The target is Tubulin-specific chaperone A, from Panagrolaimidae, and the binder is a designed miniprotein of 72 residues.

Target sequence: MADAKLLKDLQIKTNILKRLVKEHSSYIKEAEKEAEKIAKLKEDPATDEYVLKKLVEAQQETKGMVPIVAQKAHAACKELKAFLDANQEYLSDEAAADAKEAISTGNAIPLFY

Starting binder sequence: SLLERLGITEEEVREIAEIARELRAAAGEDTPLERLSRRDLYEAVANALIYMGMPGLSMPEIFALAEIVRYQ

Here is the predicted structure of the unmutated complex.
């Protein structure tokens, strides 16, 4: 039998992990959109070189966030897994299913150094 | 305004700031919210929103909200 606080803590940790997984995907998509915009500006002879430089700098910042969020997602996976392992006798398989799926998704994210 | 668009009251902004401080204190982090990097503040507010049961904000919305929270 799981008490209400245990289930709430489980859902919070699960939602934190899900957020980080979604953010990882979002940074990748943002970097791709920035790359497309950069390519279009490079083809336009009217492009101000300063404007192009600032966009390239923004894309570098976006790309730099990808490995940072990947590392945070993996840390959240480890914390959530440790929570599940410590409380398995109090959690049904149904109660833990969403968290286990989130861990599987988060662990699939490549790590960078 | 952003708060009106998000349906977030000024009282909720203060509550977000308080919970963000409490969560960070529990983790041994004592830097005031106003001095956090943009990313660290984002993280604190995003976690506070989850604790408050206020899901559904996008990443840009949370970044913008976090800058309002910074000075609470």
């Amino acid at each position: 039998m799981a008490d209400a606080k245990l289930l709430k803590d489980l859902q919070i940790k699960t939602n934190i992990l899900k957020r980080l997984v979604k953010e990882h995907s979002s940074y990748i998509k943002e970097a791709e959109k920035e790359a497309e915009k950069i390519a279009k500006l490079k083809e336009d002879p009217a492009t101000d070189e300063y404007v192009l430089k600032k966009l390239v700098e923004a894309q570098q910042e976006t790309k730099g966030m990808v490995p940072i969020v990947a590392q945070k997602a993996h840390a959240a996976c480890k914390e959530l897994k440790a929570f599940l392992d410590a409380n398995q006798e109090y959690l049904s398989d149904e109660a833990a299913a969403d968290a286990k799926e989130a861990i599987s998704t988060g662990n699939a994210i490549p790590l960078f150094y | 305004s952003l708060l009106e668009r998000l349906g977030i009251t000024e009282e909720e902004v203060r509550e977000i700031a308080e919970i963000a401080r409490e969560l960070r204190a529990a983790a041994g982090e004592d830097t005031p919210l106003e001095r956090l990097s943009r990313r660290d503040l984002y993280e604190a507010v995003a976690n506070a929103l989850i604790y408050m049961g206020m899901p559904g904000l996008s990443m840009p919305e949370i970044f913008a909200l976090a800058e309002i929270v910074r000075y609470q």

Every structure and every verdict below is computed, a forecast of interface quality that no experiment has tested.

What happens if four positions on the binder's third and fourth helices change together: E43K, N47V, I50L and M59L? The result is a large predicted loss, and the parent sequence stays as it is. In the parent, Glu43 pairs with target Arg19 but sits near target Glu23, Asn47 hydrogen-bonds to Arg19 and touches Ile16, Ile50 rests against Ile12, Asn15 and Ile16, and Met59 covers Glu23 and Tyr27. The variant has no reliable predicted placement. One plausible factor is that Lys43 brings a positive charge towards Arg19, but four changes at once cannot be separated.

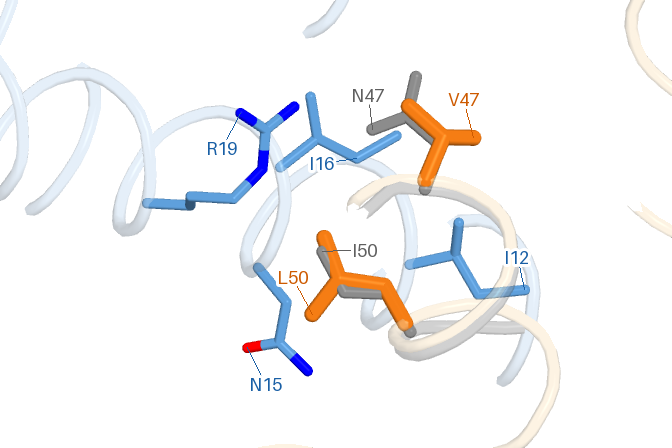
I50L and N47V laid onto the earlier pose, with the old side chains in gray, the new ones in orange, and target residues Ile12, Asn15, Ile16 and Arg19 in blue. Only one of the repeated predictions is pictured each time, with dashes for its possible hydrogen bonds; a bond that most other predictions lack is treated as absent in the text.

How does the fourth helix respond to two leucines, M59L and F63L? This is a large predicted loss, so the parent sequence is kept. Met59 lies against target Glu23 and Tyr27, while Phe63 only just reaches Tyr27. With both replaced, the binder no longer settles convincingly on the target. Leucine is nonpolar too, so greasiness alone does not explain the result; the lost length of Met59 and the lost aromatic ring of Phe63 are possible reasons, not separable here.

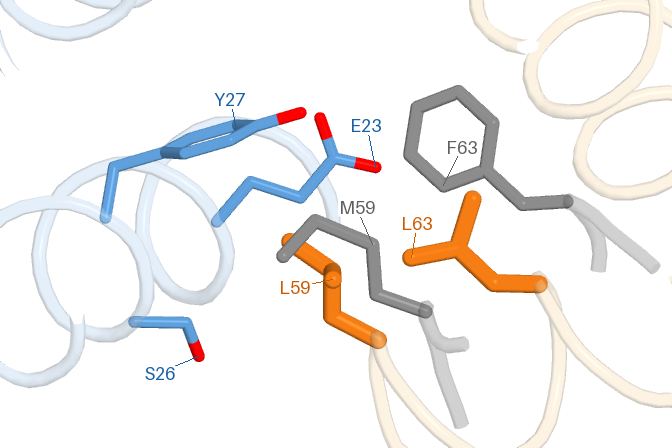
M59L and F63L, shown with target residues Glu23, Ser26 and Tyr27.

What do P55D, in the loop before the fourth helix, and I62T, on that helix, do as a pair? They bring a predicted gain, and both changes carry forward into the parent sequence. Neither original residue has a steady contact with the target. Afterwards Asp55 comes just within reach of target Asn15, and Thr62 still has no steady contact. So slight a new contact hardly accounts for the gain, and the pair does not show which change matters more.

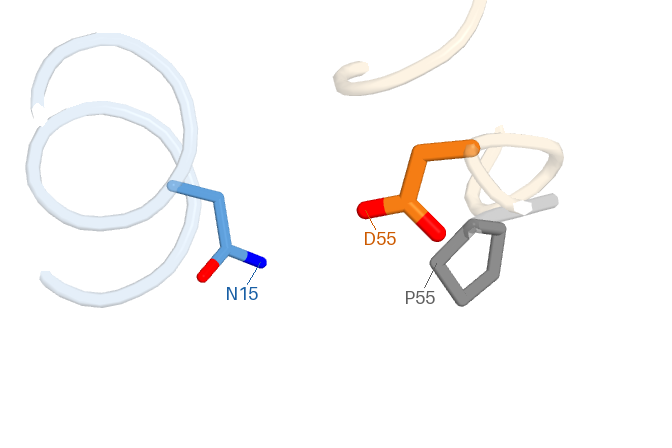
P55D, shown with target residue Asn15.

Can the nonpolar residue at the middle of the third helix become a large aromatic one, I50Y? The prediction is a large loss, and Ile50 stays in the parent sequence. Ile50 nestles against target Ile12, Asn15 and Ile16; with Tyr50, no dependable pose emerges. Because this is the only change, the loss belongs to it. Tyrosine is bulkier than isoleucine and carries a polar hydroxyl, so it probably suits this mostly nonpolar contact poorly.

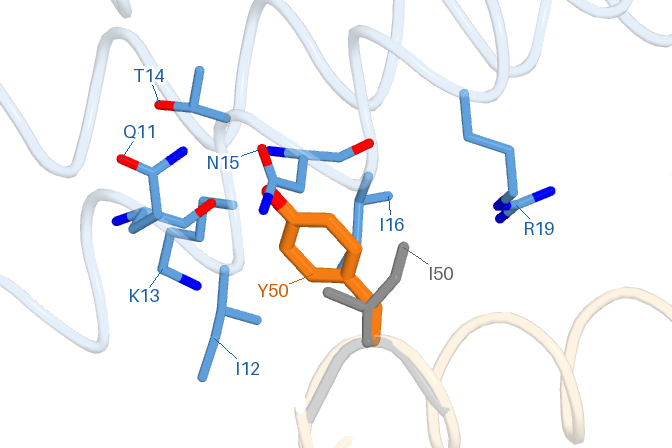
I50Y laid onto the earlier pose, with target residues Gln11, Ile12, Lys13, Thr14, Asn15, Ile16 and Arg19.

What if two residues away from the target both become threonine, D30T in a loop and A48T on the third helix? The variant shows a predicted gain and becomes the new parent sequence. Neither position touches the target before or after the change. The contacts therefore offer no explanation; an effect on the binder's own fold is possible, but nothing here demonstrates it.

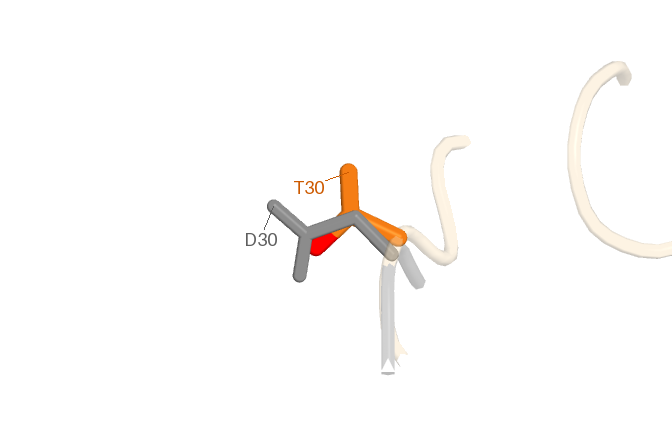
D30T, with no target residue close enough to be drawn.

Next, how does the third helix take R39W together with Y51L? It takes them badly, with a large predicted loss, and the parent sequence is unchanged. Arg39 forms a salt bridge with target Glu23 and touches Met65, though it also sits near the like-charged Arg19. Tyr51 rests on target Ile12. The variant finds no trustworthy position. Trp39 cannot replace the charge pairing with Glu23, which may contribute, but Y51L could be equally responsible.

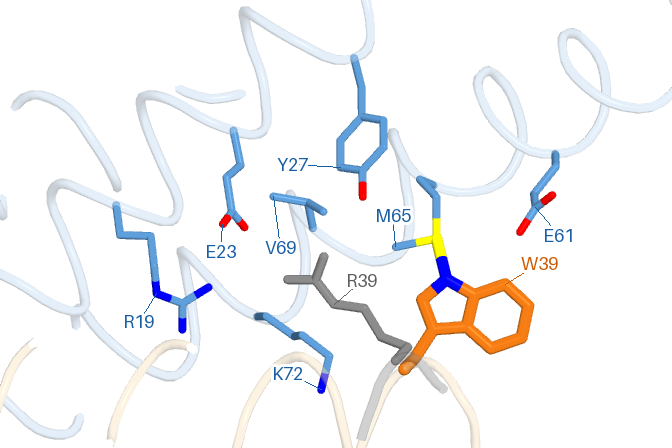
R39W, shown with target residues Arg19, Glu23, Tyr27, Glu61, Met65, Val69 and Lys72.

Could a broader remodelling of the same helix work: Y42R, E43M, A46I and N47W? A large predicted loss follows, and none of the four is kept. In the parent, Tyr42 hydrogen-bonds to target Glu23, Glu43 pairs with Arg19 and touches Lys72, Ala46 lies against Arg19, and Asn47 hydrogen-bonds to Arg19. The variant has no convincing pose. Met43 gives up a charge, and Ile46 and Trp47 add bulk, so polarity and fit may both suffer, with no way to divide the blame.

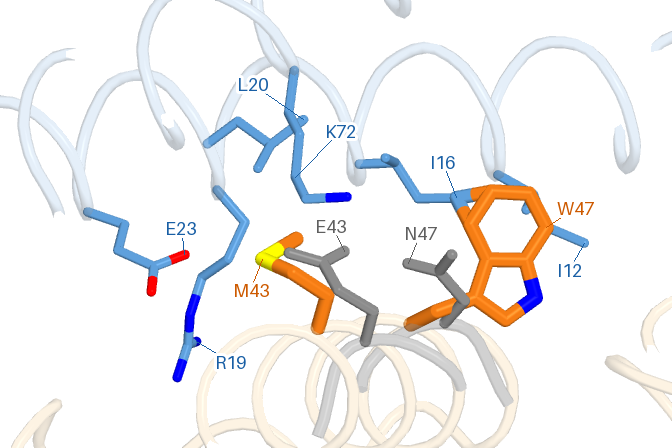
E43M and N47W, shown with target residues Ile12, Ile16, Arg19, Leu20, Glu23 and Lys72.

What about E43Y with A46E, which moves a negative charge from one position to the other? There is a predicted loss, though not among the large ones, and the parent sequence stands. Tyr43 touches target Leu20 and Lys72 and hydrogen-bonds to Glu23; Glu46 pairs with Arg19 but lies near Glu23. Meanwhile Arg39 loses its salt bridge with Glu23, and Asn47 its hydrogen bond to Arg19. The new contacts seem not to repay those losses, and the negative charge beside Glu23 may add to the cost.

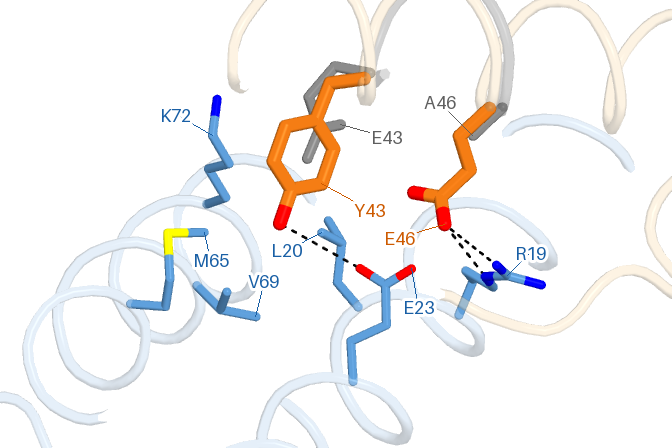
E43Y and A46E, shown with target residues Arg19, Leu20, Glu23, Met65, Val69 and Lys72.

Do two aromatic residues, E43W and M59Y, suit the third and fourth helices? Their combination gives a large predicted loss, leaving the parent sequence in place. Glu43 had paired with target Arg19 and touched Lys72, and Met59 had covered Glu23 and Tyr27. No firm placement survives. Trp43 lacks the charge that pairs with Arg19, a likely handicap, but the share due to Tyr59 is unknown.

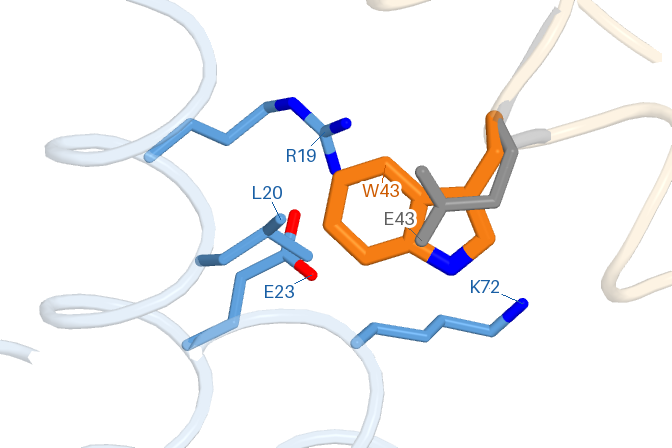
E43W laid onto the earlier pose, with target residues Arg19, Leu20, Glu23 and Lys72.

If Glu43 is cut back and the acid placed at 46 instead, as E43A and A46D, does the interface hold? It does not: this is another large predicted loss, and the parent sequence remains. Glu43 had its salt bridge with target Arg19, and Ala46 lay against the same arginine. The variant yields no confident arrangement. Alanine is too short and uncharged to do Glu43's work, and Asp46 apparently does not make up for it, though the two effects stay entangled.

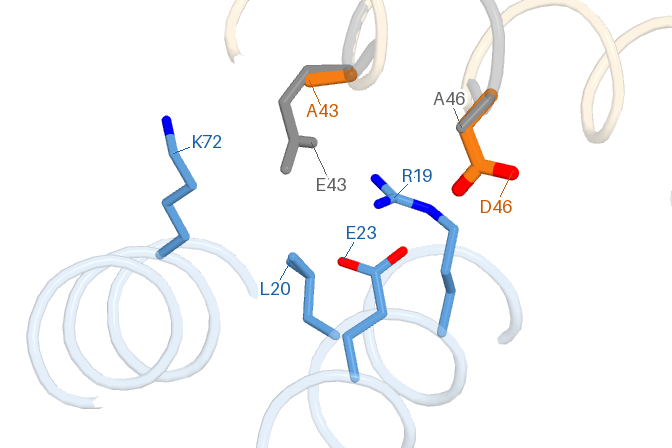
E43A and A46D laid onto the earlier pose, with target residues Arg19, Leu20, Glu23 and Lys72.

What do A46G and I50F do to the middle of the third helix? They cause a large predicted loss, so neither enters the parent sequence. Ala46 touches target Arg19, while Ile50 contacts Ile12, Asn15, Ile16 and Arg19. The variant has no secure predicted pose. Phe50 is nonpolar but larger than isoleucine, so size may be the problem; glycine, which tends to loosen helices, could also contribute.

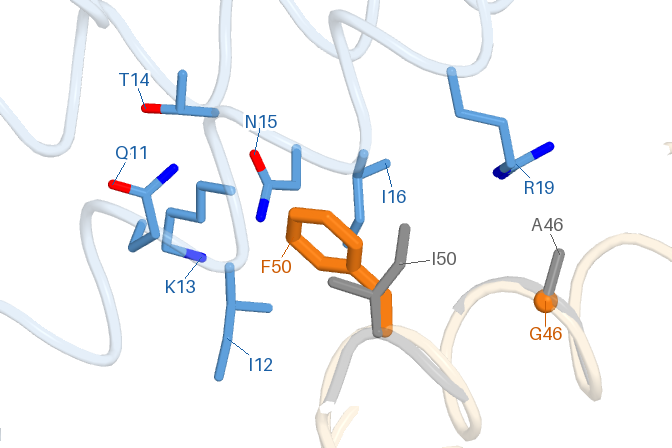
I50F and A46G laid onto the earlier pose, with target residues Gln11, Ile12, Lys13, Thr14, Asn15, Ile16 and Arg19.

Is a tyrosine acceptable near the start of the third helix, as the single change R39Y? Yes, with a predicted gain, and Tyr39 joins the parent sequence. Arg39 had paired with target Glu23 while crowding the like-charged Arg19. Tyr39 keeps a link to Glu23 through a hydrogen bond and touches both Met65 and Lys72. Glu43 now also pairs with Lys72. Removing a positive charge from beside Arg19, while keeping polar and nonpolar contact, is the likely benefit.

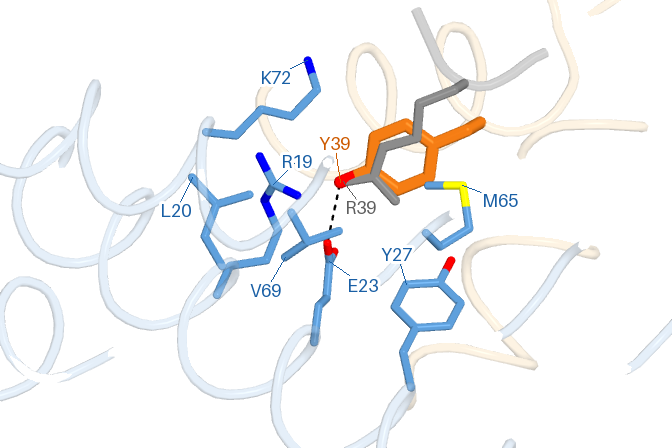
R39Y, shown with target residues Arg19, Leu20, Glu23, Tyr27, Met65, Val69 and Lys72.

How do four changes spread along the binder fare: E18R, Y39F, E43R and Y71G? Together they give a predicted gain, and all four carry forward. Residues 18 and 71 have no steady target contact either way. Phe39 gives up the hydrogen bond to target Glu23 but rests on Glu61 and Met65. Arg43 exchanges Glu43's salt bridges with Arg19 and Lys72 for one with Glu23, and touches Leu20. Arg38 now pairs with Glu61, while Asn47 loses its contacts with Ile16 and Arg19. Opposite charges at Arg43 and Glu23 plausibly help, but the gain belongs to the set.

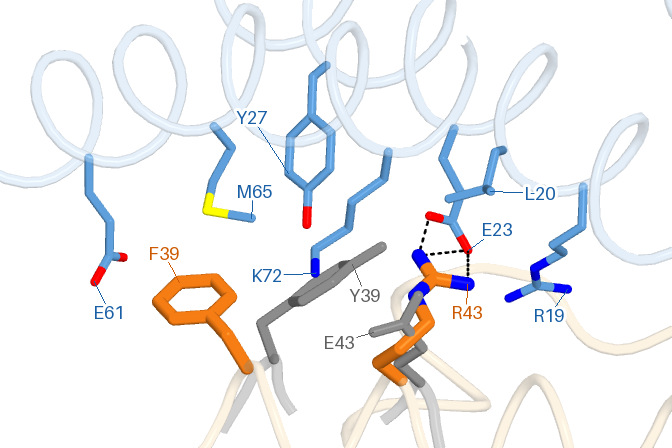
Y39F and E43R, shown with target residues Arg19, Leu20, Glu23, Tyr27, Glu61, Met65 and Lys72.

What if position 43 returns to an acid, R43E, alongside E34A in a loop? The answer is a large predicted loss, and Arg43 stays in the parent sequence. Glu43 pairs with target Arg19 again but sits near the like-charged Glu23. Hydrogen bonds to Arg19 from Tyr42, Thr62 and the backbone of Leu57 disappear, although Asn47 regains one. Charge repulsion at Glu23 is a reasonable suspect; residue 34 touches nothing on the target, yet its share is untested.

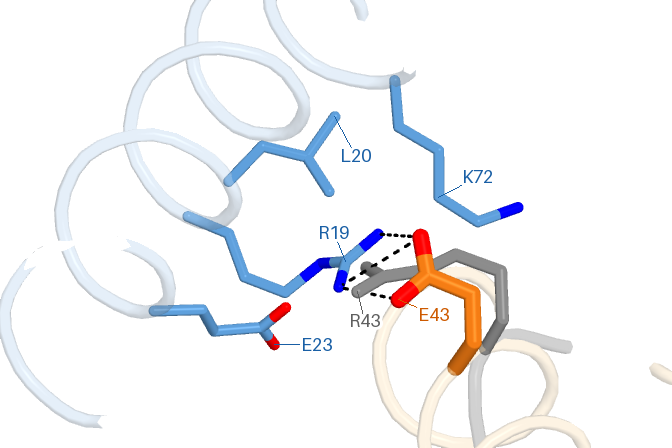
R43E, shown with target residues Arg19, Leu20, Glu23 and Lys72.

Does G71H, close to the end of the fourth helix, matter? Hardly: there is no predicted change to speak of, and the parent sequence keeps Gly71. Neither glycine nor histidine has a steady contact with the target, which fits the flat result.

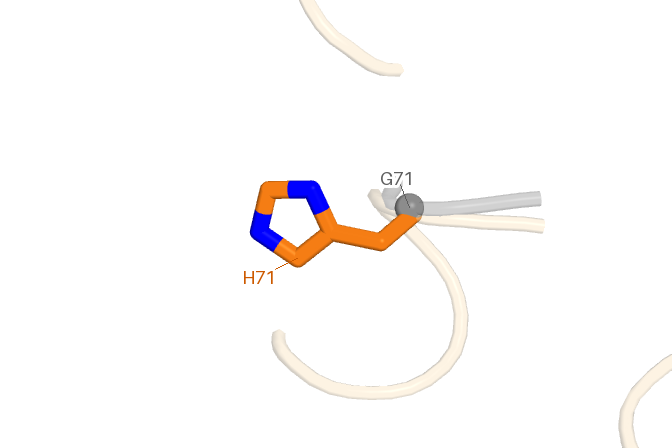
G71H, with no target residue close enough to be drawn.

Can Y42F, L57M, M59I and F63P be made together? They produce a large predicted loss, and the parent sequence is retained. Tyr42 hydrogen-bonds to target Arg19 and Glu23, Leu57 reaches Arg19 through its backbone, and Met59 covers Glu23, Ser26 and Tyr27. The variant has no credible pose. Phe42 cannot make the hydroxyl's hydrogen bonds, and proline often disrupts helices, so either could contribute; the set does not say which dominates.

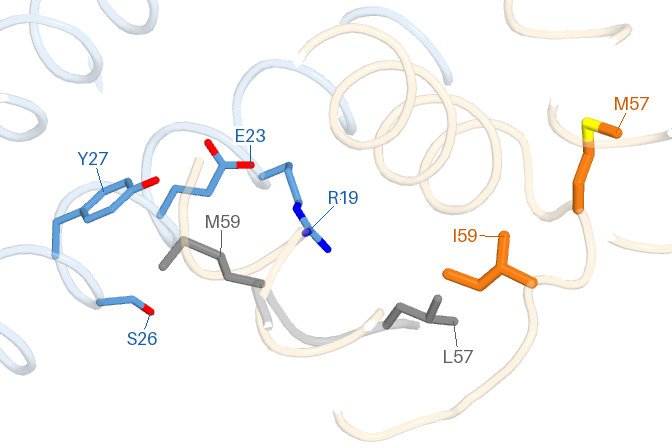
M59I and L57M laid onto the earlier pose, with target residues Arg19, Glu23, Ser26 and Tyr27.

Will a neutral polar residue do at 43, with a slightly longer acid in the loop: R43Q and D55E? A large predicted loss says not, and the parent sequence is unaltered. Gln43 hydrogen-bonds to target Arg19 and Glu23 and touches Lys72, but the salt bridge with Glu23 is gone. So are the hydrogen bonds to Arg19 from Tyr42 and the Leu57 backbone. Glu55 loses Asp55's slight contact with Asn15 and Arg19. Losing the full charge at 43 may weigh most, though D55E is not excluded.

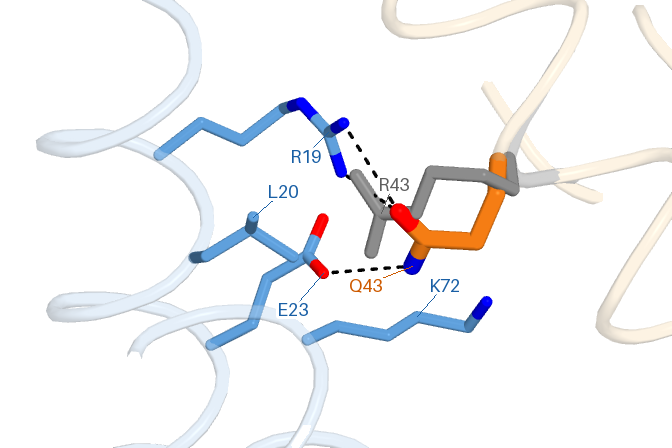
R43Q, shown with target residues Arg19, Leu20, Glu23 and Lys72.

Finally, how does the third helix tolerate I50F with Y51T? Poorly, with a large predicted loss, and neither change is adopted. Ile50 touches target Ile12, Asn15, Ile16 and Arg19, and Tyr51 rests on Ile12. No reliable placement remains. Phe50 is larger than isoleucine and Thr51 much smaller than tyrosine, so both may fit less well, but their effects are not separated.

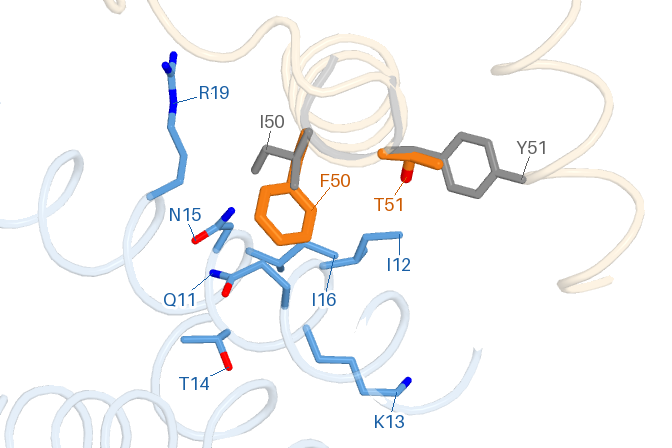
I50F and Y51T laid onto the earlier pose, with target residues Gln11, Ile12, Lys13, Thr14, Asn15, Ile16 and Arg19.

The best design overall is therefore the parent sequence that took in Y39F and E43R with their two companions, a large predicted gain over the starting binder.

Final binder sequence: SLLERLGITEEEVREIARIARELRAAAGETTPLERLSRFDLYRAVANTLIYMGMDGLSMPETFALAEIVRGQ

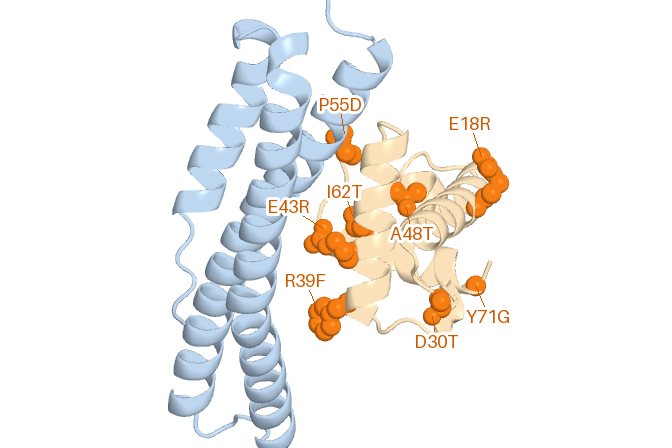
The whole final complex, with the target in pale blue, the binder in pale orange, and the side chains that differ from the start as orange spheres.

What the predictions favor is a third helix that meets the target with a nonpolar centre and well-matched charges around it. At position 50, keep isoleucine against target Ile12, Asn15 and Ile16: tyrosine fails on its own, and leucine and phenylalanine fail only in company. Tyr51 on Ile12 and Tyr42 beside Arg19 and Glu23 also look worth keeping, though their replacements were never tried alone. Position 39 favors an aromatic residue near Met65; tyrosine gains by itself and phenylalanine within a set, while tryptophan's failure is tied to Y51L.

Position 43 depends on its surroundings. Arginine, facing Glu23, belongs to the best design, and both departures from it lose heavily, each with a second change; lysine failed earlier, but among three other changes. Ala46 is best left small and uncharged until a replacement is tested alone. On the fourth helix, a long, flexible methionine at 59 suits Glu23 and Tyr27, as leucine, tyrosine and isoleucine all appear in losing sets. Avoid placing like charges beside Arg19 or Glu23 without a compensating contact, and avoid extra bulk at position 50. Residues far from the target still deserve attention, since D30T and A48T bring a gain that contacts cannot explain.